Q: What surface does this 90-residue minibinder cover on its target, a carrier domain-containing protein from Paenibacillus?

Target: MEHEIENKLSQIINQVKGTDAEFCAEDNFIEQLSMDSMDIIQVIVAIQHEFGLDFFGNQIDIDILNEFGRLADYIKQNAVQAPLGSEL

Starting binder: SKMLEEAREFFERMVKKLGKLEKKILKKAGKGFEKEVRIVSKWYDSLEDKEDEFAEFVVKNSESPEELKKLLESIENFLERIFRKVLDAL

Computed backbone of the complex, before any changes:
């Protein structure tokens, strides 16, 4: 419930890298896992699908990606599932 | 397929553009920016060898040629912003 988004985000990142890491809010997961550009692209696309975000279109910058907690907070505040009044 | 060919051609153009930015970063870089330069070089180098993987991934994640174009442009814009942020910090 309170951690559902963090758990799903961790799952996405770990699936892309084939790891089973745990992340604290201040962790820079890109550096922690030595992620390359294809890894990051895959993570962002997966986030967009899982949470209904238009991450690229909103011009979210690397600053949001540098900290696991900031990315999770962005998802919590912007996921399409929250504004579901329609075909949802 | 046409979408795969389109994605490959876009990828080649994107990599050329990012390569020009990387060269500017390397040329302008001083000792105090080794970490940032290393990140850009790693991401550029890892991307160069990934044309087929990239094309298959973006096509798999697009339901139409229009969606493919939007996804390709979004990815390019994202990577270009990162490289330019590094260049602007120099």
């Amino acid at each position: 419930m309170e951690h559902e988004i963090e758990n799903k985000l961790s799952q996405i990142i770990n699936q892309v890298k084939g790891t089973d890491a745990e992340f604290c809010a201040e962790d820079n997961f890109i550096e922690q896992l030595s992620m390359d550009s294809m890894d990051i692209i895959q993570v962002i696309v997966a986030i967009q699908h899982e949470f209904g975000l238009d991450f690229f279109g909103n011009q979210i910058d690397i600053d949001i990606l540098n900290e696991f907690g900031r990315l999770a907070d962005y998802i919590k505040q912007n996921a399409v599932q929250a504004p579901l009044g329609s075909e949802l | 397929s046409k979408m795969l060919e389109e994605a490959r051609e876009f990828f080649e153009r994107m990599v050329k553009k990012l390569g020009k930015l990387e060269k500017k970063i390397l040329k302008k870089a001083g000792k105090g920016f080794e970490k940032e330069v290393r990140i850009v070089s790693k991401w550029y180098d890892s991307l160069e060898d990934k044309e087929d993987e990239f094309a298959e991934f973006v096509v798999k994640n697009s339901e139409s040629p229009e969606e493919l174009k939007k996804l390709l442009e979004s990815i390019e814009n994202f990577l270009e912003r990162i490289f330019r942020k590094v260049l602007d910090a120099l």

A: Its second and third helices cover a hydrophobic patch, including the target's Met38, Ile41, Val45 and Phe56, edged by acidic residues. Structures and outcomes here are computed predictions, not measurements. Each variant makes substitutions in the best design so far and is compared with it.

Q: Does changing the binder's lysine 42 to phenylalanine improve or worsen predicted binding?

A: It improves it, and is kept. Lysine hydrogen-bonds to the backbone of the target's Ser34; the ring instead lies against Asp36, Ser37 and Ile40. Burying more surface probably outweighs that lost bond.

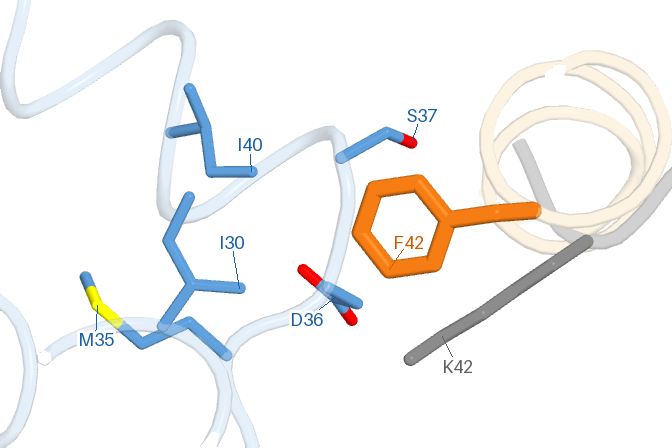
Lysine 42 to phenylalanine near the target's Asp36, Ser37 and Ile40, with old side chains gray, new ones orange and target residues blue. Here and below, any dashes link polar atoms that lie close in one sampled model; the text follows the consensus of the predictions, so the two can differ.

Q: Rate leucine 47, lysine 50 and phenylalanine 57 to alanine, with asparagine 61 to leucine: helps, hurts or neutral?

A: The set hurts predicted binding badly. Leu61 rests on the target's Val45, but the alanines give up a salt bridge to Asp36 and most packing on Ser37, Met38 and Gln42, probably being too short.

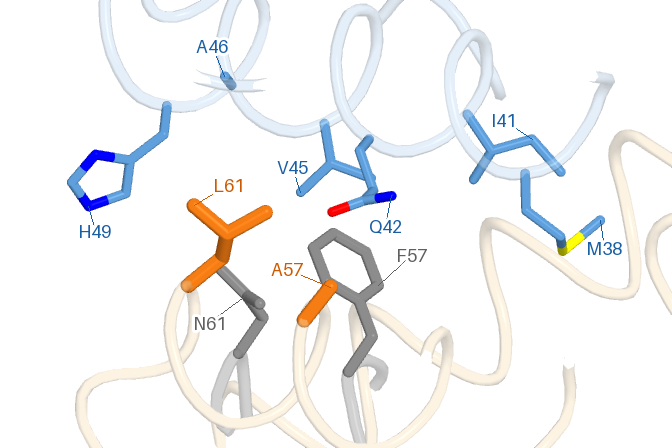
Phenylalanine 57 to alanine and asparagine 61 to leucine near the target's Met38, Gln42 and Val45.

Q: Could lysine 50 to aspartate, isoleucine 75 to valine, phenylalanine 78 to asparagine and isoleucine 82 to phenylalanine cost the binder grip?

A: Yes, the predicted grip loosens drastically, leaving no reliable pose. Asp50 may repel the target's Asp36, and polar Asn78 seems ill suited to Ile44 and Phe56, where the ring sat.

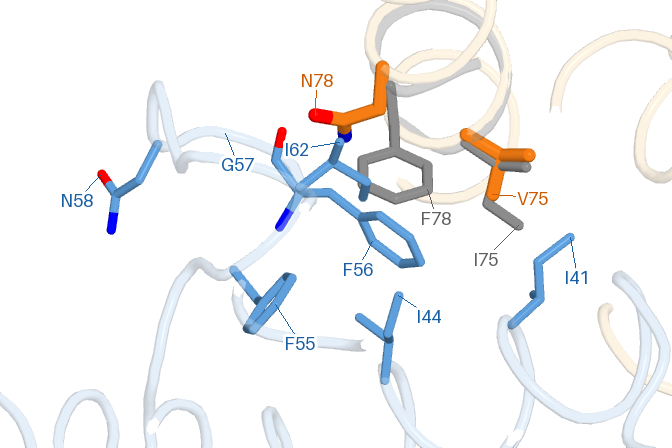
Phenylalanine 78 to asparagine and isoleucine 75 to valine, overlaid on the earlier pose near the target's Ile41, Ile44 and Phe56.

Q: Classify leucine 47 to phenylalanine, phenylalanine 54 to methionine, phenylalanine 57 to histidine and arginine 81 to proline: affinity-enhancing, affinity-reducing or neutral?

A: Strongly affinity-reducing, as modelled. The binder shifts, His57 misses the target's Val45, and the third helix leaves Phe56. Proline loses arginine's hydrogen bond to the target's Asn58 backbone and may distort that helix.

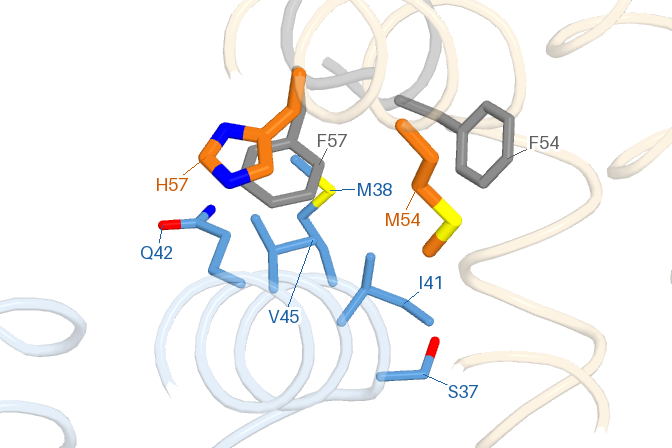
Phenylalanine 57 to histidine and phenylalanine 54 to methionine near the target's Met38, Ile41 and Gln42.

Q: Do leucine 47 to arginine, phenylalanine 57 to histidine, asparagine 61 to glutamine and leucine 71 to tryptophan improve or worsen binding?

A: They worsen predicted binding greatly, and the placement becomes uncertain. Polar replacements may suit the surface around the target's Met38 poorly, or tryptophan may crowd Val45.

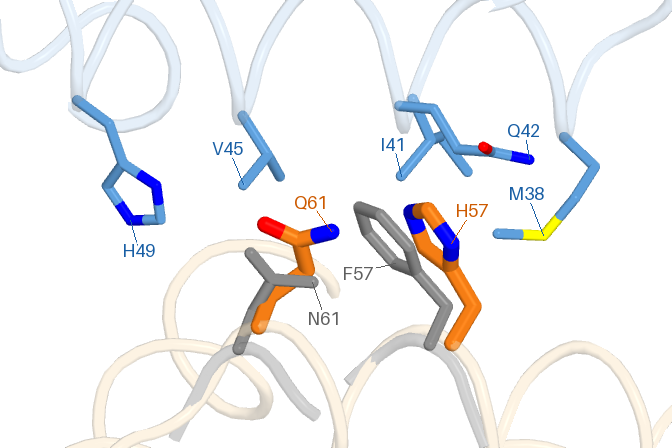
Phenylalanine 57 to histidine and asparagine 61 to glutamine, overlaid on the earlier pose near the target's Met38 and Val45.

Q: How do serine 46 to threonine, leucine 47 to arginine and glutamate 53 to glutamine rate?

A: They hurt, the prediction says. The binder moves, and these positions lose their contacts with the target's Asp36, Ser37 and Met38. Larger side chains may not fit this close approach.

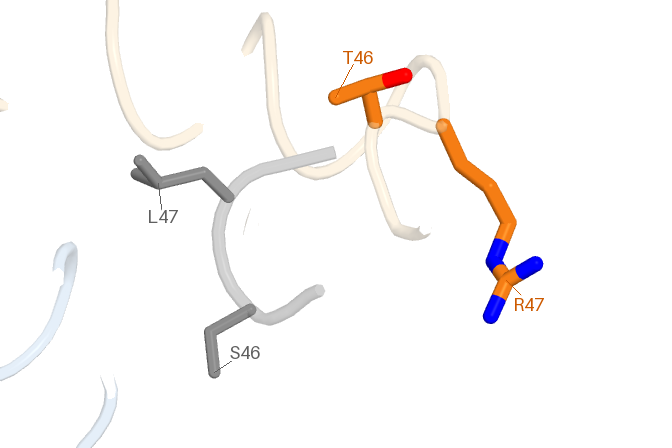
Serine 46 to threonine and leucine 47 to arginine, with the old binder overlaid on the new pose and no target residue close enough to draw.

Q: Could glutamate 36 to lysine, isoleucine 39 to glutamine, lysine 60 to glutamate and lysine 85 to glutamine cost grip?

A: No, the predicted grip tightens, and all are carried forward. None of these positions held a steady contact just before. Now Lys36 pairs with the target's Asp63, Gln39 hydrogen-bonds to Asn66, and Gln85 to the Ile62 backbone; Glu60 stays clear. Together they seem to secure the patch's polar rim.

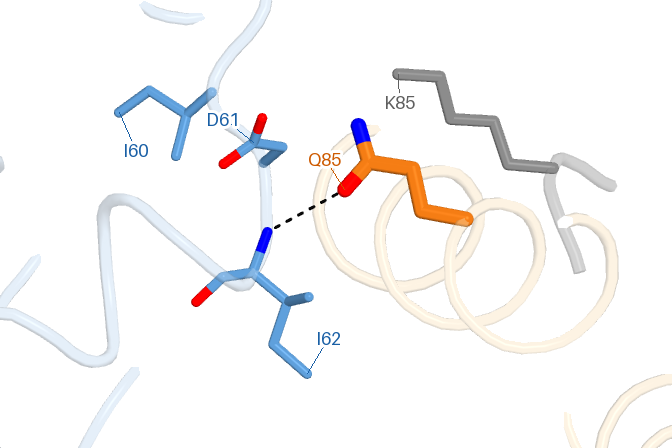
Lysine 85 to glutamine near the target's Asp61 and Ile62.

Q: How would you classify leucine 47 to valine, phenylalanine 54 to tyrosine, arginine 81 to glutamate and valine 86 to alanine?

A: Sharply affinity-reducing in the prediction. Tyr54 adds hydrogen bonds around the target's Ser37, but Val47 hardly reaches it, Glu81 leaves Gln59 and Ala86 leaves Ile62. Salt bridges to Glu31 and Asp63 also vanish, so the losses apparently dominate.

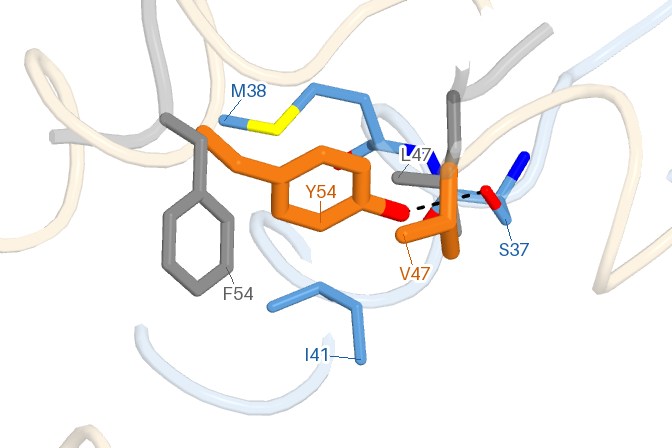
Phenylalanine 54 to tyrosine and leucine 47 to valine near the target's Ser37, Met38 and Ile41.

Q: Does glutamate 53 to leucine improve or worsen binding?

A: It worsens predicted binding greatly. Both side chains lie against the target's Met38, so local contacts don't explain it. Farther away, the salt bridges to Glu31 and Asp63 disappear.

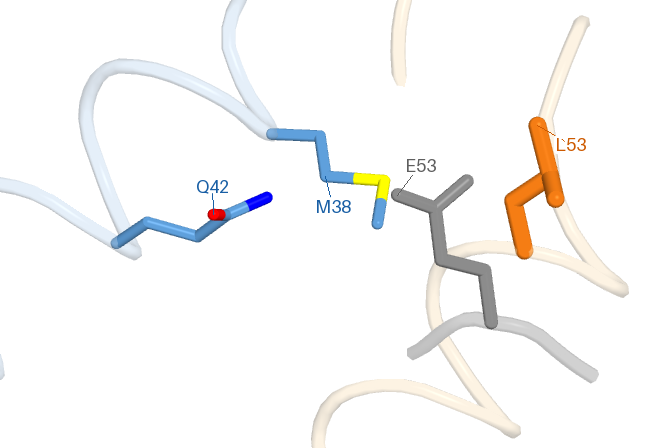
Glutamate 53 to leucine near the target's Met38 and Gln42.

Q: Does leucine 79 to lysine help, hurt or do neither?

A: It is predicted to hurt. Leucine only grazes the target's Ile41; lysine packs there and hydrogen-bonds to Ser37. However, the binder's Trp43 and Ser46 lose hydrogen bonds to that serine, suggesting that lysine displaces better partners.

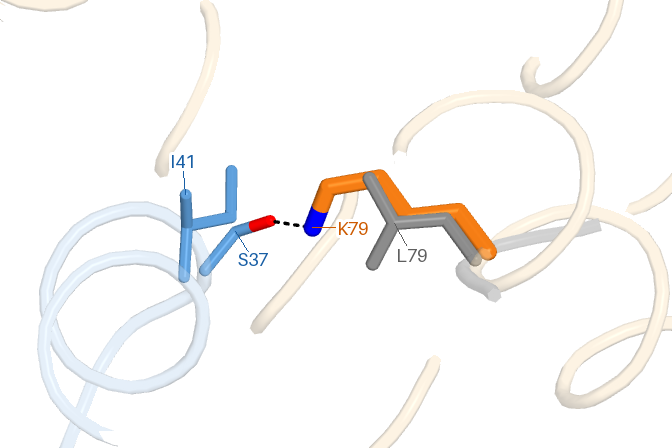
Leucine 79 to lysine near the target's Ser37 and Ile41.

Q: Could leucine 47 to tyrosine weaken the hold?

A: Yes, the modelled hold loosens. Packing on the target's Ser37 becomes a hydrogen bond, while the salt bridges to Glu31 and Asp63 go. The bulkier ring may nudge the helix.

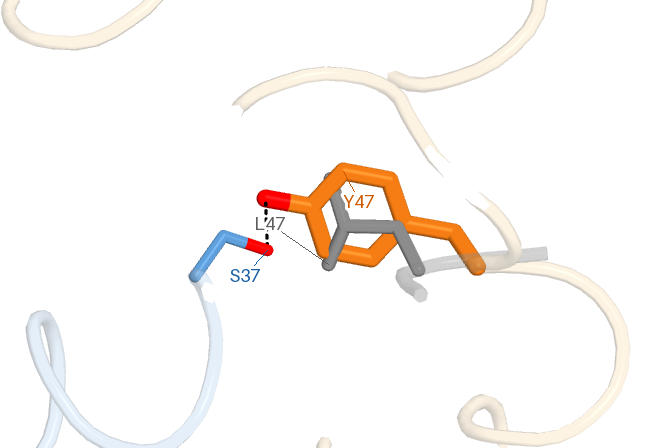
Leucine 47 to tyrosine beside the target's Ser37.

Q: Which class fits glutamine 39 to serine?

A: Affinity-reducing, by prediction. Glutamine touches the target's Ile62 and hydrogen-bonds to Asn66; serine seems too short for either. The binder's neighboring Lys35 and Lys36 lose their salt bridges too.

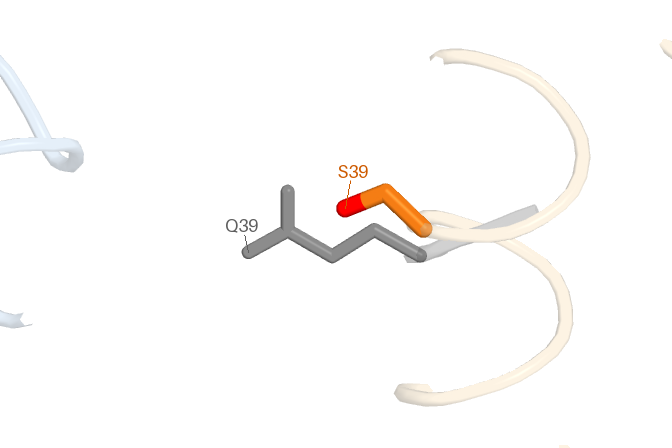
Glutamine 39 to serine, with the old binder overlaid on the new pose and no target residue close enough to draw.

Q: Is binding better or worse with leucine 47 to phenylalanine, lysine 70 to arginine, glutamate 73 to tyrosine and isoleucine 75 to lysine?

A: Far worse in the model, with no dependable pose. Lys75 puts a charge where isoleucine met the target's Ile41, and Phe47 may crowd Ser37, though neither is tested alone.

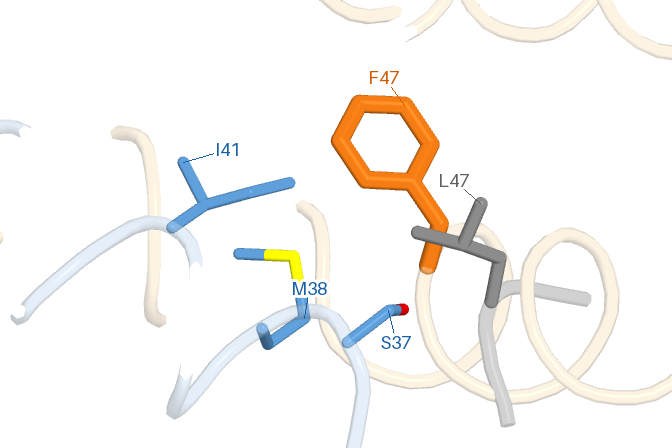
Leucine 47 to phenylalanine near the target's Ser37, Met38 and Ile41.

Q: How do you rate leucine 71 to methionine?

A: Neutral, as predicted, so leucine stays. Methionine rests on the target's Val45, which leucine only brushes, but that contact apparently adds little.

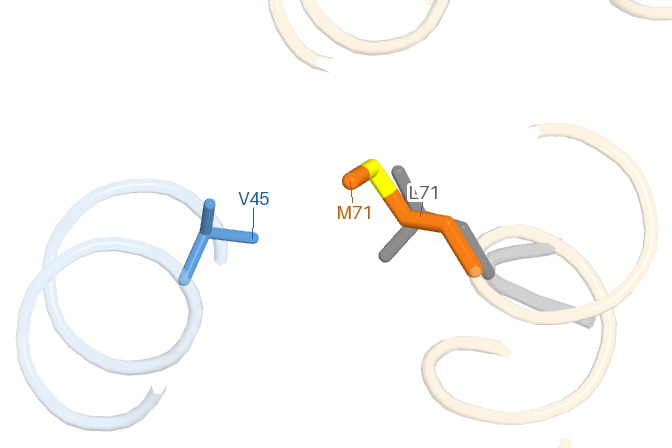
Leucine 71 to methionine beside the target's Val45.

Q: Could glutamine 85 to tyrosine cost grip?

A: Yes, the predicted grip loosens. Tyrosine trades contacts with the target's Asp61 and Ile62 backbone for a hydrogen bond to Asp63, perhaps displacing the binder's Lys36, which loses its salt bridge there.

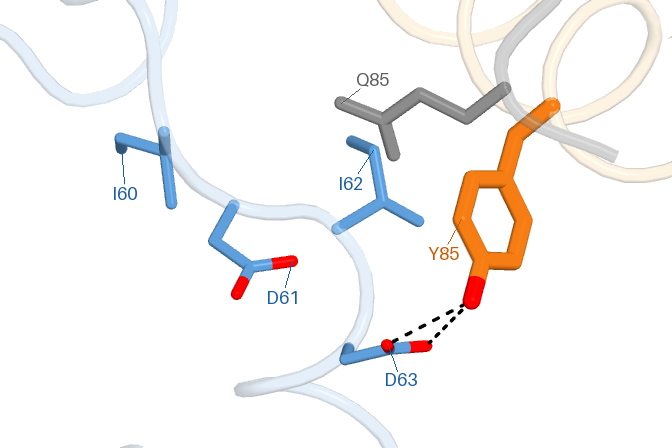
Glutamine 85 to tyrosine near the target's Asp61, Ile62 and Asp63.

Q: Classify glutamate 51 to arginine, asparagine 61 to glutamine and serine 74 to alanine.

A: Affinity-enhancing in the prediction, and all are kept. Gln61 and Ala74 retain contact with the target's Val45 and Phe56 respectively, while position 51 stays uninvolved. The contacts offer no clear explanation, though alanine favors helices and may suit Phe56 better.

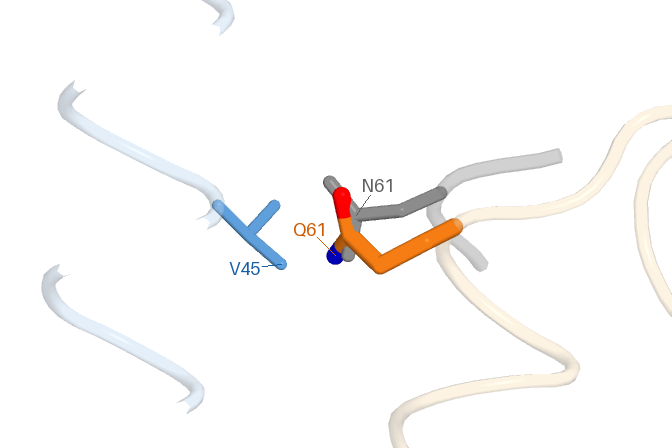
Asparagine 61 to glutamine beside the target's Val45.

Q: Do lysine 35 to asparagine, leucine 47 to tyrosine, glutamate 53 to alanine and phenylalanine 78 to tyrosine improve or worsen binding?

A: They worsen it severely, as computed. The binder shifts, and these positions lose the salt bridge to the target's Glu31 and contacts with Ser37, Met38 and Leu65. Tyr78's hydroxyl may fit poorly among hydrophobic neighbors.

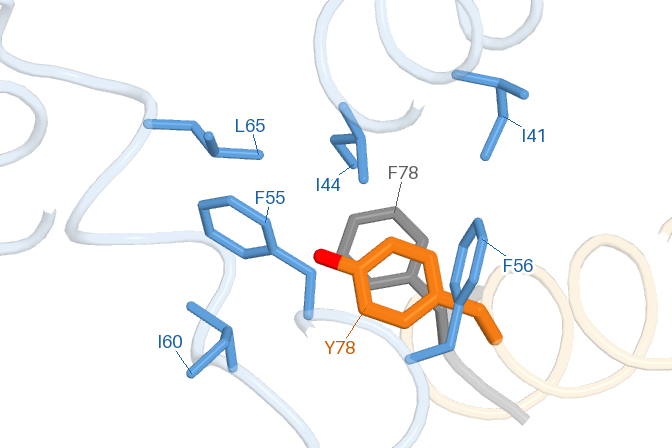
Phenylalanine 78 to tyrosine near the target's Ile41, Ile44 and Phe56.

Q: Rate phenylalanine 54 to alanine, phenylalanine 57 to glutamine and glutamine 85 to tyrosine.

A: They hurt predicted binding heavily. Gln57 hydrogen-bonds to the target's Gln42 but leaves Val45, Ala54 leaves Ile41, and Tyr85 loses the bond to Ile62's backbone. The pose shifts, plausibly for want of both rings.

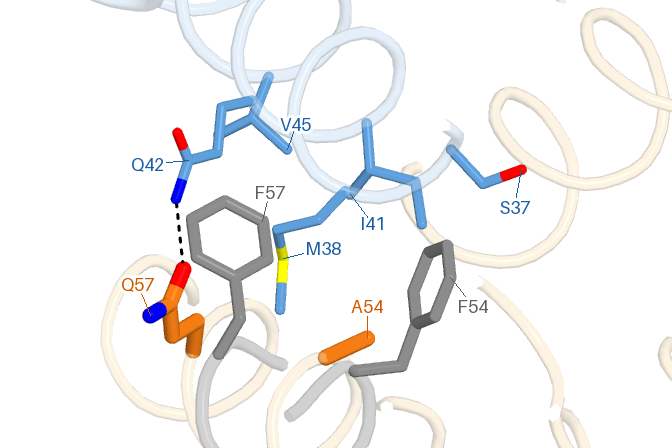
Phenylalanine 57 to glutamine and phenylalanine 54 to alanine near the target's Met38, Ile41 and Gln42.

Q: Could lysine 35 to glutamate, glutamine 39 to histidine, serine 46 to leucine and phenylalanine 78 to leucine cost grip?

A: Yes, the predicted grip loosens drastically, and no trustworthy pose emerges. Glu35 may repel the target's Glu31, Leu46 lacks the hydroxyl that bonded to Ser37, and Leu78 offers less surface to Ile44 and Phe56.

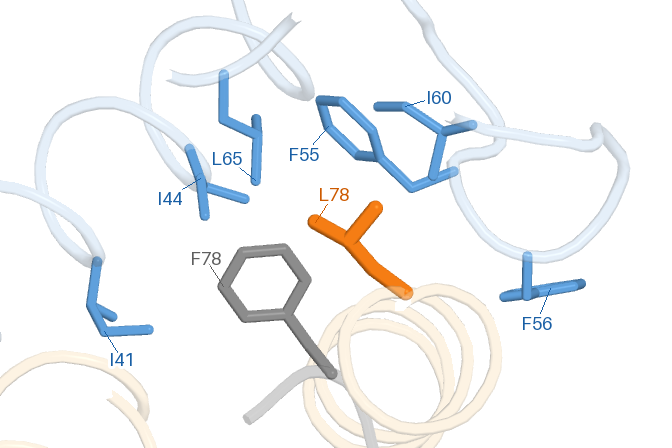
Phenylalanine 78 to leucine near the target's Ile41, Ile44 and Phe56.

Q: Which design is best overall?

A: The one carrying Lys36, Gln39, Phe42, Arg51, Glu60, Gln61, Ala74 and Gln85. Its interface is confidently modelled, and it is predicted to bind far better than the start.

Final binder: SKMLEEAREFFERMVKKLGKLEKKILKKAGKGFEKKVRQVSFWYDSLEDKRDEFAEFVVEQSESPEELKKLLEAIENFLERIFRQVLDAL

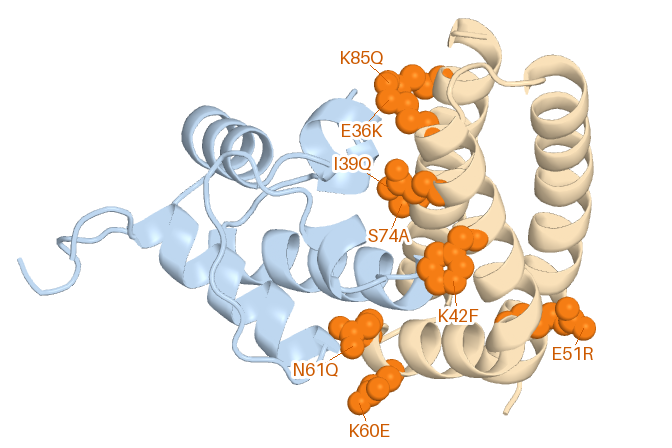
The final complex, with the target pale blue, the binder pale orange and side chains that differ from the start as orange spheres.

Q: What does this target want from a binder?

A: The predictions favor a hydrophobic center: the binder's Phe54 and Phe57 over the target's Met38, and Ile75 and Phe78 against its Ile41 and Phe56, though these were only replaced in groups. Around the target's Asp36 and Ser37, they favor aromatic Phe42 and Trp43, small Ser46, Leu47 and positively charged Lys50.

At the rim, they favor Lys35 and Lys36 facing the target's Glu31 and Asp63, and glutamines at binder positions 39 and 85 reaching the target's Asn66 and Ile62 backbone. They disfavor shrinking the central rings or making them polar, tyrosine at 47 or 85, leucine at 53 and lysine at 79. A new hydrogen bond does not appear to pay when established contacts are lost with it.